A protein surface built from β-strands poses a particular chemical problem: a binder must cover exposed aromatic and aliphatic side chains while accommodating the polar groups among them. The target here is a MORN repeat-containing protein from Chalcidoidea, and the binder is a helical miniprotein of 81 residues. All structures and outcomes below are model predictions, so experiments might show different effects on binding.

Target sequence: MSKKSGKTSKLKNKGNKTATVPKILEDAIRRGEGKFSFANGDSYEGEYVIVNDMEIYRDGYGVYKTSDQDEYRAVWDRDRVASNLRIVYSNGAEYNGDLDENEAMSGEGSYVFPDGTVLRAKWQDNVPVADYSYTNEYRLPIEERFWVKMGGRKLG

Starting binder: MKKSKKEKIEELAFKLMGMIVALHAGASPEALEKYYSEEELEVIPEVIEIYKNSKSAEEFYNKLEELAEELLAELEEEEEE

Folding the sequences together gives this model.
Amino acid sequence: MSKKSGKTSKLKNKGNKTATVPKILEDAIRRGEGKFSFANGDSYEGEYVIVNDMEIYRDGYGVYKTSDQDEYRAVWDRDRVASNLRIVYSNGAEYNGDLDENEAMSGEGSYVFPDGTVLRAKWQDNVPVADYSYTNEYRLPIEERFWVKMGGRKLG
Amino acid sequence: MKKSKKEKIEELAFKLMGMIVALHAGASPEALEKYYSEEELEVIPEVIEIYKNSKSAEEFYNKLEELAEELLAELEEEEEE
Repeated sequence: MSKKSGKTSKLKNKGNKTATVPKILEDAIRRGEGKFSFANGDSYEGEYVIVNDMEIYRDGYGVYKTSDQDEYRAVWDRDRVASNLRIVYSNGAEYNGDLDENEAMSGEGSYVFPDGTVLRAKWQDNVPVADYSYTNEYRLPIEERFWVKMGGRKLG
Repeated sequence: MKKSKKEKIEELAFKLMGMIVALHAGASPEALEKYYSEEELEVIPEVIEIYKNSKSAEEFYNKLEELAEELLAELEEEEEE
């Protein structure tokens, strides 16, 4: 079972303590664009925000690239995908659609196979579950190793 | 009107094709169990093998249509006759 971060376990006490700390009543916000590399080999290039000179988040349009060379192109809201998601997998496949509150693929969307063939469907829980529509038009054969390589860590 | 037989085969073929897509999307075992029957889940290894041996999405679908027809026939024999 995959667990997405996104639960705010750092609920702040709204008592007088937070309200009586005058120098930090409002977060100090700085924004920018840049490229970041992470210890696990992932990277991000795009818009970000720095909060209170301590926390930096993806925020705005940007591309998150995994060490396995998958790309998440989206508008981000503090490290979460907010909209305009296009996942480009390392094998050339793509997902175009939305995510639910658990960051699972949901709603109307399409998966583009490496050869360009498109499966449109209704999605739930990362599964294409209904309303399938399929085009089998494609332009060029894809090399066998590229087609078989499933990209990402989940397929194993 | 024979839409039920042919359409059932085609729908199941798409559903089996969706196994590869769901696995690539990172669907959990729990999600797969929610949307696929036990009989369908049992063919996941065969679906994966068909995908690996296919050179295009069209070839993949056509082989899955054959598998879907076989699976549906087995289920109908257990239920109706």

The target's strands supply Y89, Y111, F113, T117, W123, Q124, V127, P128, V129 and Y134, and its loops add M105, D115, D125, N126 and Y132. The binder lays helix 1 across this surface through F14, M17, V21, A22, H24 and A25. Its helix 2 presents K34 and Y35 near the target's D125, while its helix 4 brings A57 against the target's F113 and T117. Each trial makes a change to the binder and is compared with the running best, initially the starting design.

The first trial, A57L in helix 4, is predicted to bind more weakly. The binder's alanine packs against the target's F113 and T117 and makes backbone hydrogen bonds to D115 and Y134. Leucine touches F113, T117 and Y134, but those hydrogen bonds disappear. A plausible reading is that the larger side chain keeps the backbone from approaching closely. A new backbone hydrogen bond from the binder's A25 to the target's N126 does not compensate, and alanine stays.

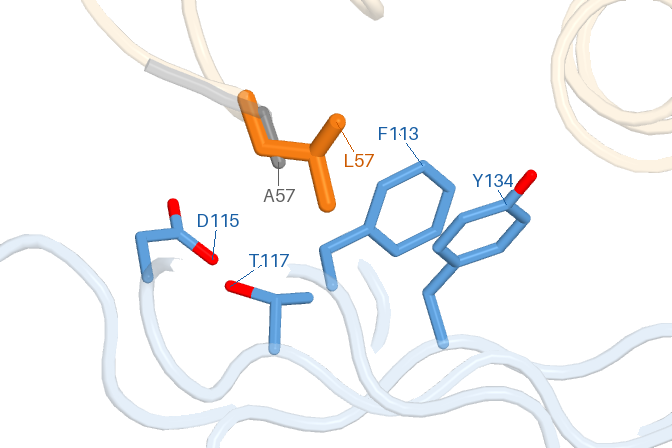
A57L beside target residues F113, D115, T117 and Y134, with the old binder laid onto the new pose, the old side chain gray, the new one orange and the target's residues blue. Here and below, any dashes link polar atoms that lie close in one sampled model; the text counts only contacts that most of the models share.

With M17E, in helix 1, the design is predicted to bind much more weakly. Methionine lies against the target's F113 and Y134. Glutamate reaches both and adds a hydrogen bond to Y134, but it places a carboxylate among aromatic rings, where shedding its water is probably costly. Elsewhere, the binder's A25 gains a backbone hydrogen bond to the target's N126, while K34 loses its salt bridge to the target's D125 and A57 its backbone bond to Y134. The change is dropped.

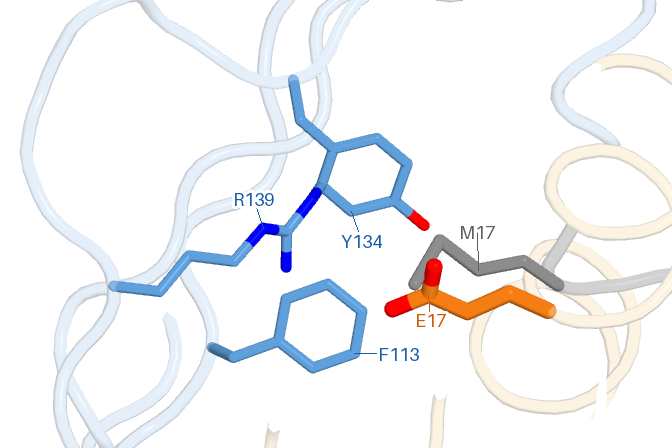
M17E with the target's F113, Y134 and R139.

F14Y, also in helix 1, is predicted to bind about as tightly as the running best. Either ring packs against the target's Y132 and Y134, and the added hydroxyl finds no hydrogen-bond partner on the target. The binder's A57 loses its contact with the target's F113 and its backbone bond to Y134, apparently at little cost. Phenylalanine is retained.

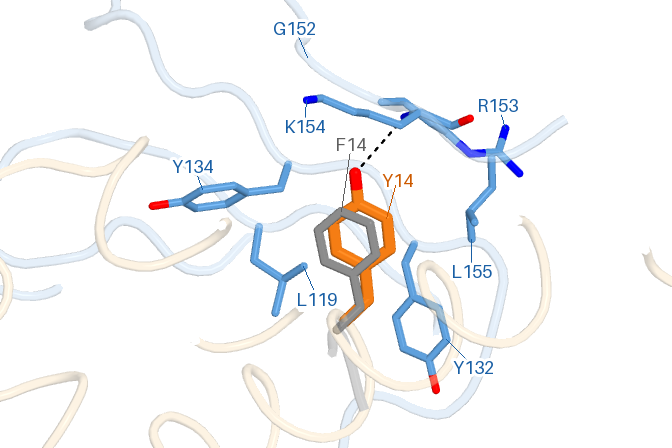
F14Y among nearby target residues, including L119, Y132 and Y134.

Next comes G18A, which is predicted to bind more tightly. Glycine at this helix 1 position only grazes the target's P128, whereas the methyl group of alanine rests against both P128 and Y132. It probably fills a small gap between nonpolar surfaces. Alanine also favors helical structure more than glycine does, which may help hold the neighboring side chains in place. G18A is carried forward in the new running best.

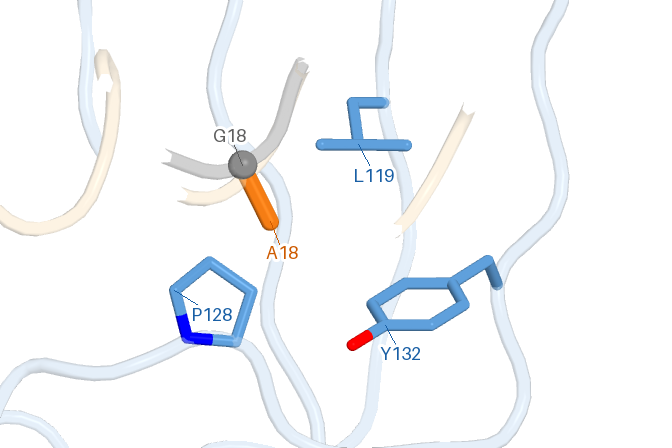
G18A next to the target's L119, P128 and Y132.

A57E gives a design predicted to bind more weakly. Glutamate keeps contact with the target's T117, packs against Y134 and N136, and hydrogen-bonds to N136. In exchange it gives up alanine's contact with F113 and the backbone bonds to D115 and Y134. Leucine loses those same bonds, so size may be the shared problem, although a negative charge near the target's D115 could add to it. The change is not kept.

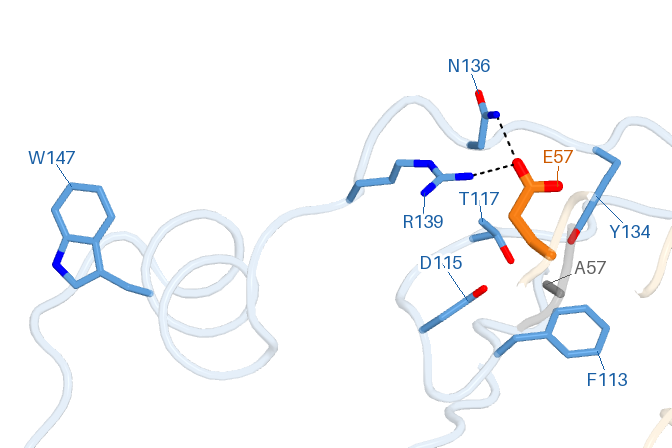
A57E and surrounding target residues, including F113, D115, T117, Y134 and N136.

In helix 2, Y35W is predicted to make the binder hold on more weakly. Tyrosine spans the target's Q124, D125, V127 and V129 and hydrogen-bonds to D125. Of these partners, tryptophan retains only V129, suggesting that its larger ring cannot settle into the same place. Farther away, the binder's A57 loses its contact with the target's T117 and its backbone bond to Y134, and the binder's F60 leaves the target's F113. Tyrosine remains.

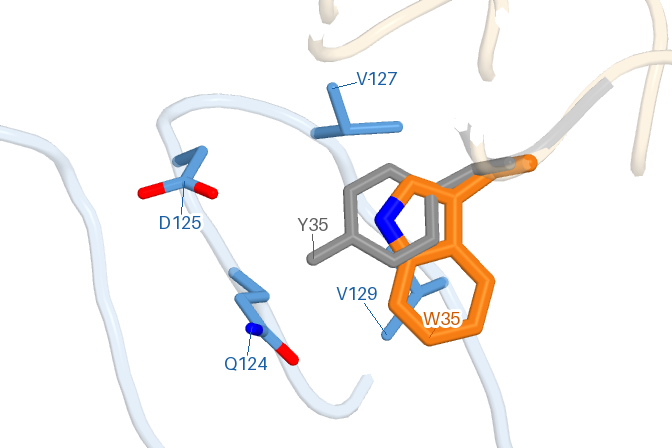
Y35W alongside the target's Q124, D125, V127 and V129.

A57G leaves predicted binding essentially unchanged. Without the methyl group, the packing against the target's F113 and T117 is gone, yet the backbone hydrogen bonds to D115 and Y134 survive. Set beside leucine and glutamate, this suggests that position 57 mainly needs to be small enough to let the backbone come close. Glycine offers no advantage, so the running best keeps alanine.

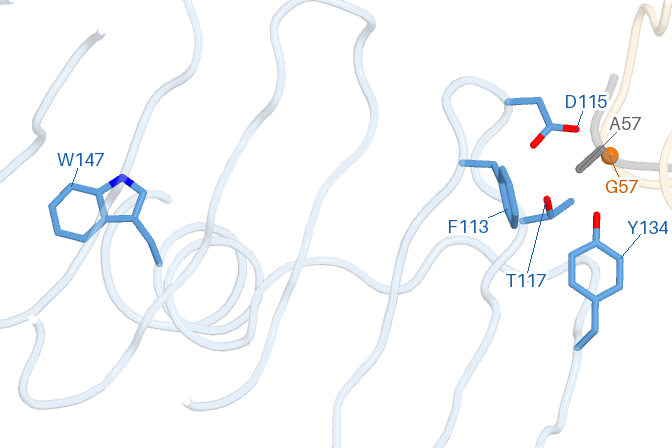
A57G near the target's F113, D115, T117, Y134 and W147.

The M17Y design is predicted to bind far more weakly. Tyrosine touches the target's F113 and Y134 just as methionine does, so its own partners do not explain the result. Around it, the binder's I20 and V21 gain contacts with the target's M150 and L119, respectively, but A57 and F60 both lose the target's F113, and A57 loses its backbone bond to Y134. A rigid ring may crowd helix 4. Considering glutamate too, the position seems to suit a flexible, nonpolar side chain, and methionine stays.

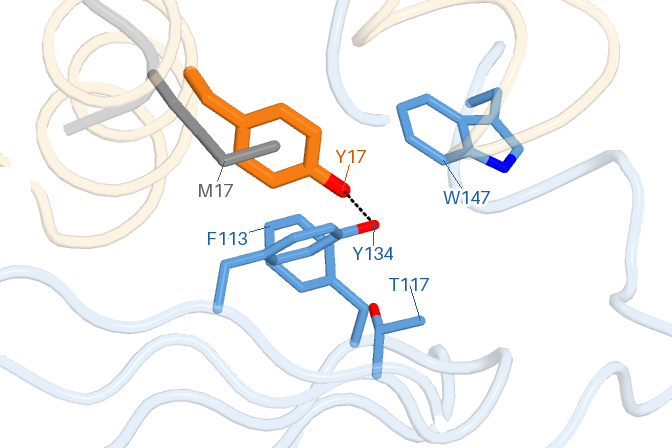
M17Y with the target's F113, T117, Y134 and W147.

With A25V, toward the end of helix 1, the binder is predicted to bind more tightly. Alanine touches the target's M105 and N126. Valine preserves both contacts and extends to the rings of Y89 and Y111. Although β-branched residues are less favorable in helices than alanine, covering more nonpolar surface appears to outweigh that cost here. The running best now carries G18A+A25V.

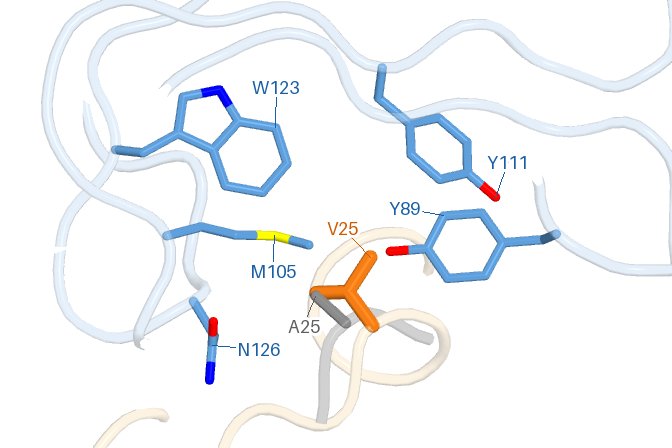
A25V among the target's Y89, M105, Y111, W123 and N126.

F14L makes no appreciable difference to predicted binding. In the running best, phenylalanine contacts the target's L119, Y132 and Y134, and leucine keeps the tyrosines while losing L119. The binder's K15 gains contact with the target's Y132, and its A57 loses the target's T117. Since phenylalanine, tyrosine and leucine perform alike, hydrophobic bulk seems sufficient here, with no need for a ring. The change is not adopted.

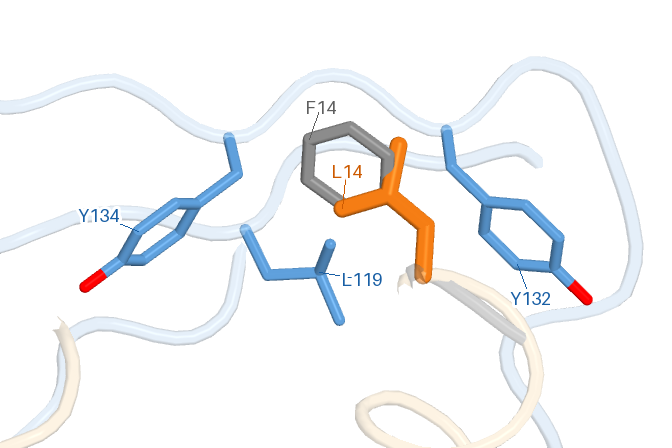
F14L against the target's L119, Y132 and Y134, with the old binder laid onto the new pose.

Y35F is predicted to bind about as well as the running best. Removing the hydroxyl ends both the hydrogen bond and the packing with the target's D125, while the ring still lies against Q124, V127 and V129. That hydrogen bond evidently adds little in the model, perhaps because water can satisfy the same groups. The running best stays as it is.

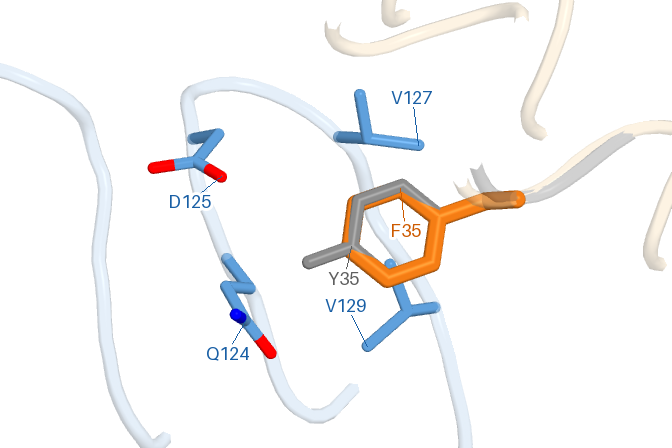
Y35F by the target's Q124, D125, V127 and V129, with the old binder laid onto the new pose.

For A18Y, the design is predicted to bind more weakly. Tyrosine keeps alanine's contacts with the target's P128 and Y132, adds L119, and hydrogen-bonds to the backbone of R120 and S133. The binder's I20 also gains the target's F113, although Y35 loses its hold on the target's D125. These contacts alone do not account for the decline. One possibility is that a space suited to a methyl group admits a ring only with strain, a reminder that extra contacts need not mean a better fit. Alanine is retained.

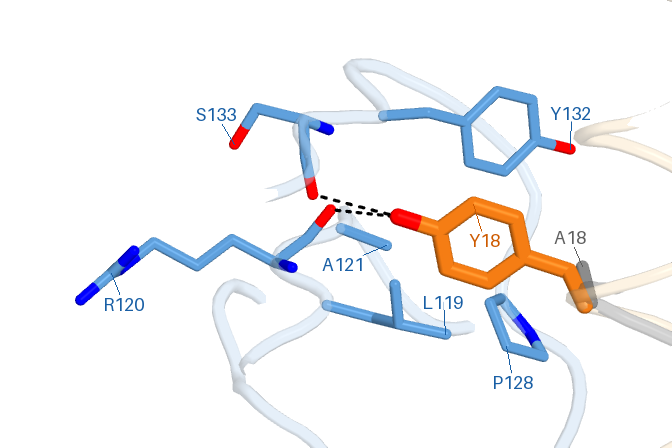
A18Y with the target's L119, R120, P128, Y132 and S133, the old binder laid onto the new pose.

E58Q, in helix 4, has little effect on predicted binding. Glutamate has no consistent contact with the target in the running best. Glutamine makes a backbone hydrogen bond to the target's Y134 and a hydrogen bond to N136, but such bonds may do little more than replace ones to water. The change is set aside.

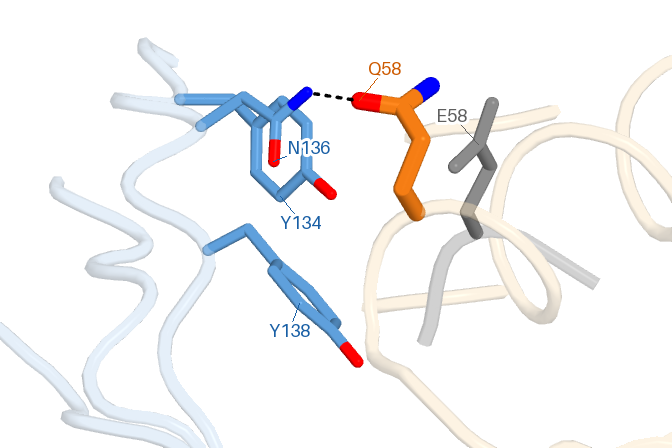
E58Q near the target's Y134, N136 and Y138.

The charge reversal K15E, in helix 1, is predicted to bind more weakly. Lysine only brushes the target's Y132, and glutamate has no lasting contact with the target, so direct contacts explain little. Longer-range electrostatics or altered interactions within the binder could be responsible, but this trial cannot distinguish them. Lysine stays.

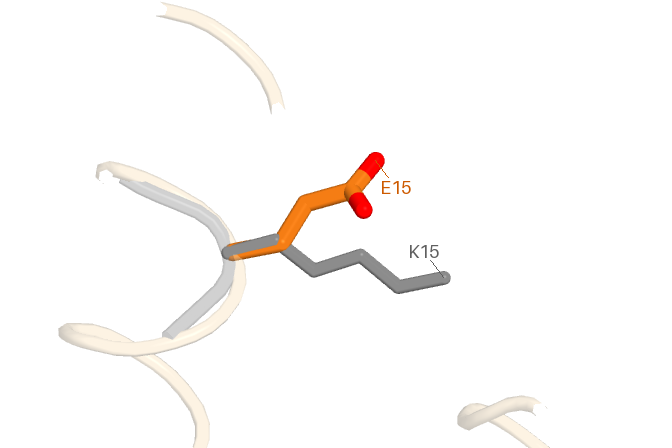
K15E with the old binder laid onto the new pose and no target residue close enough to be drawn.

With K34R, in helix 2, predicted binding is much the same. Lysine and arginine each form a salt bridge with the target's D125, and the broader guanidinium group picks up no further partner. Either positive side chain seems to serve, and the running best keeps lysine.

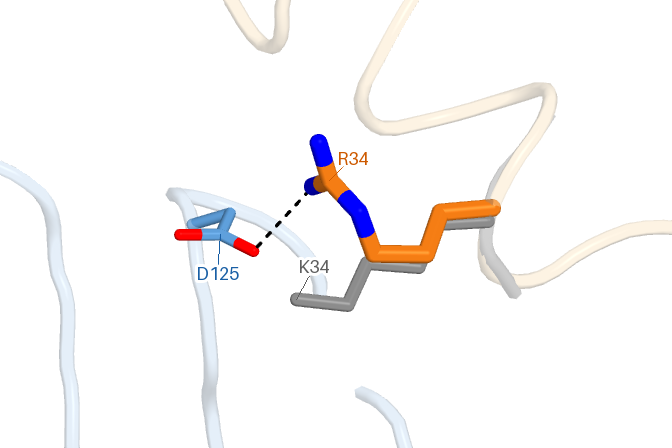
K34R and the target's D125.

Y35Q is predicted to bind roughly as tightly as the running best, though in a shifted pose. Glutamine gives up the target's Q124 and D125, still packs against V127 and V129, and hydrogen-bonds to Y132 and the backbone of V129. In the new pose, the binder's F14 gains the target's S133 and K149, and its M17 gains the target's L119. Meanwhile, the binder's V25 loses the target's Y89, and its A57 loses the target's F113 and the backbone bond to D115. Gains and losses may cancel, and the change is not kept. Tyrosine, phenylalanine and glutamine all touch the target's V127 while tryptophan does not, hinting that this contact matters more than aromatic character.

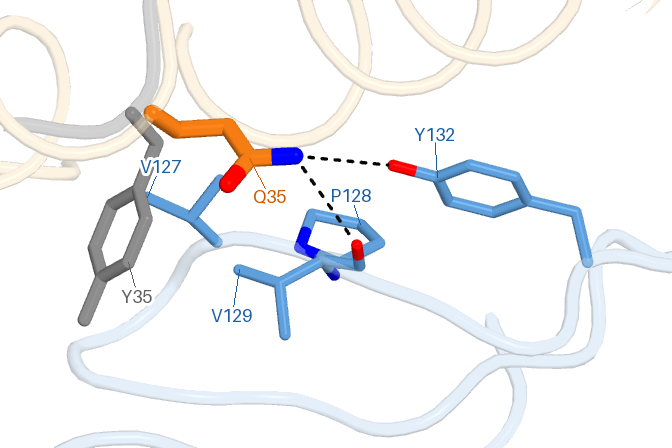
Y35Q beside the target's V127, P128, V129 and Y132, with the old binder laid onto the new pose.

The best design overall is G18A+A25V. It is predicted to bind much more tightly than the starting design, and its interface is modelled with confidence.

Final binder: MKKSKKEKIEELAFKLMAMIVALHVGASPEALEKYYSEEELEVIPEVIEIYKNSKSAEEFYNKLEELAEELLAELEEEEEE

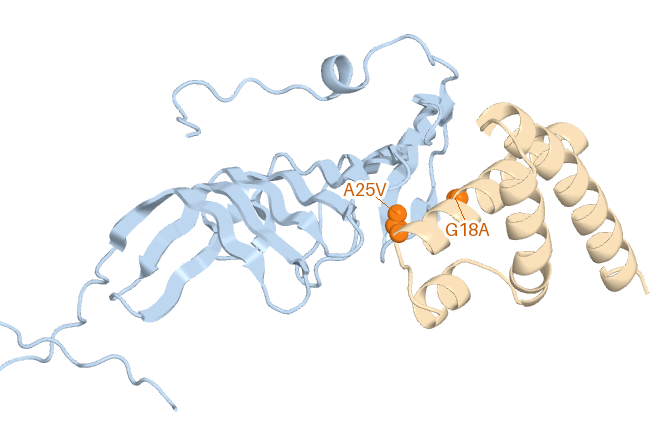
The whole final complex, with the target pale blue, the binder pale orange and the side chains changed by G18A+A25V shown as orange spheres.

For this target, the predictions favor a closely fitted, largely nonpolar face on helix 1. Binder position 18 suits alanine against the target's P128 and Y132, and position 25 suits valine against Y89, M105, Y111 and N126. Position 17 favors methionine beside the target's F113, while position 14 accepts aromatic or aliphatic bulk against Y132 and Y134. The binder's V21 packs among the target's Y111, F113, W123 and P128, and its H24 hydrogen-bonds to Y111, though neither is tested by a change.

Beyond that helix, the predictions favor a small residue at binder position 57, near the target's F113 and D115. They allow lysine or arginine at 34, facing the target's D125, and tyrosine, phenylalanine or glutamine at 35, over the target's V127 and V129. They argue against glutamate at 15, 17 or 57, tyrosine at 17 or 18, leucine at 57 and tryptophan at 35. The predicted gains come from small nonpolar additions to helix 1, whereas none of the changes that give the altered residue a new hydrogen bond improves predicted binding.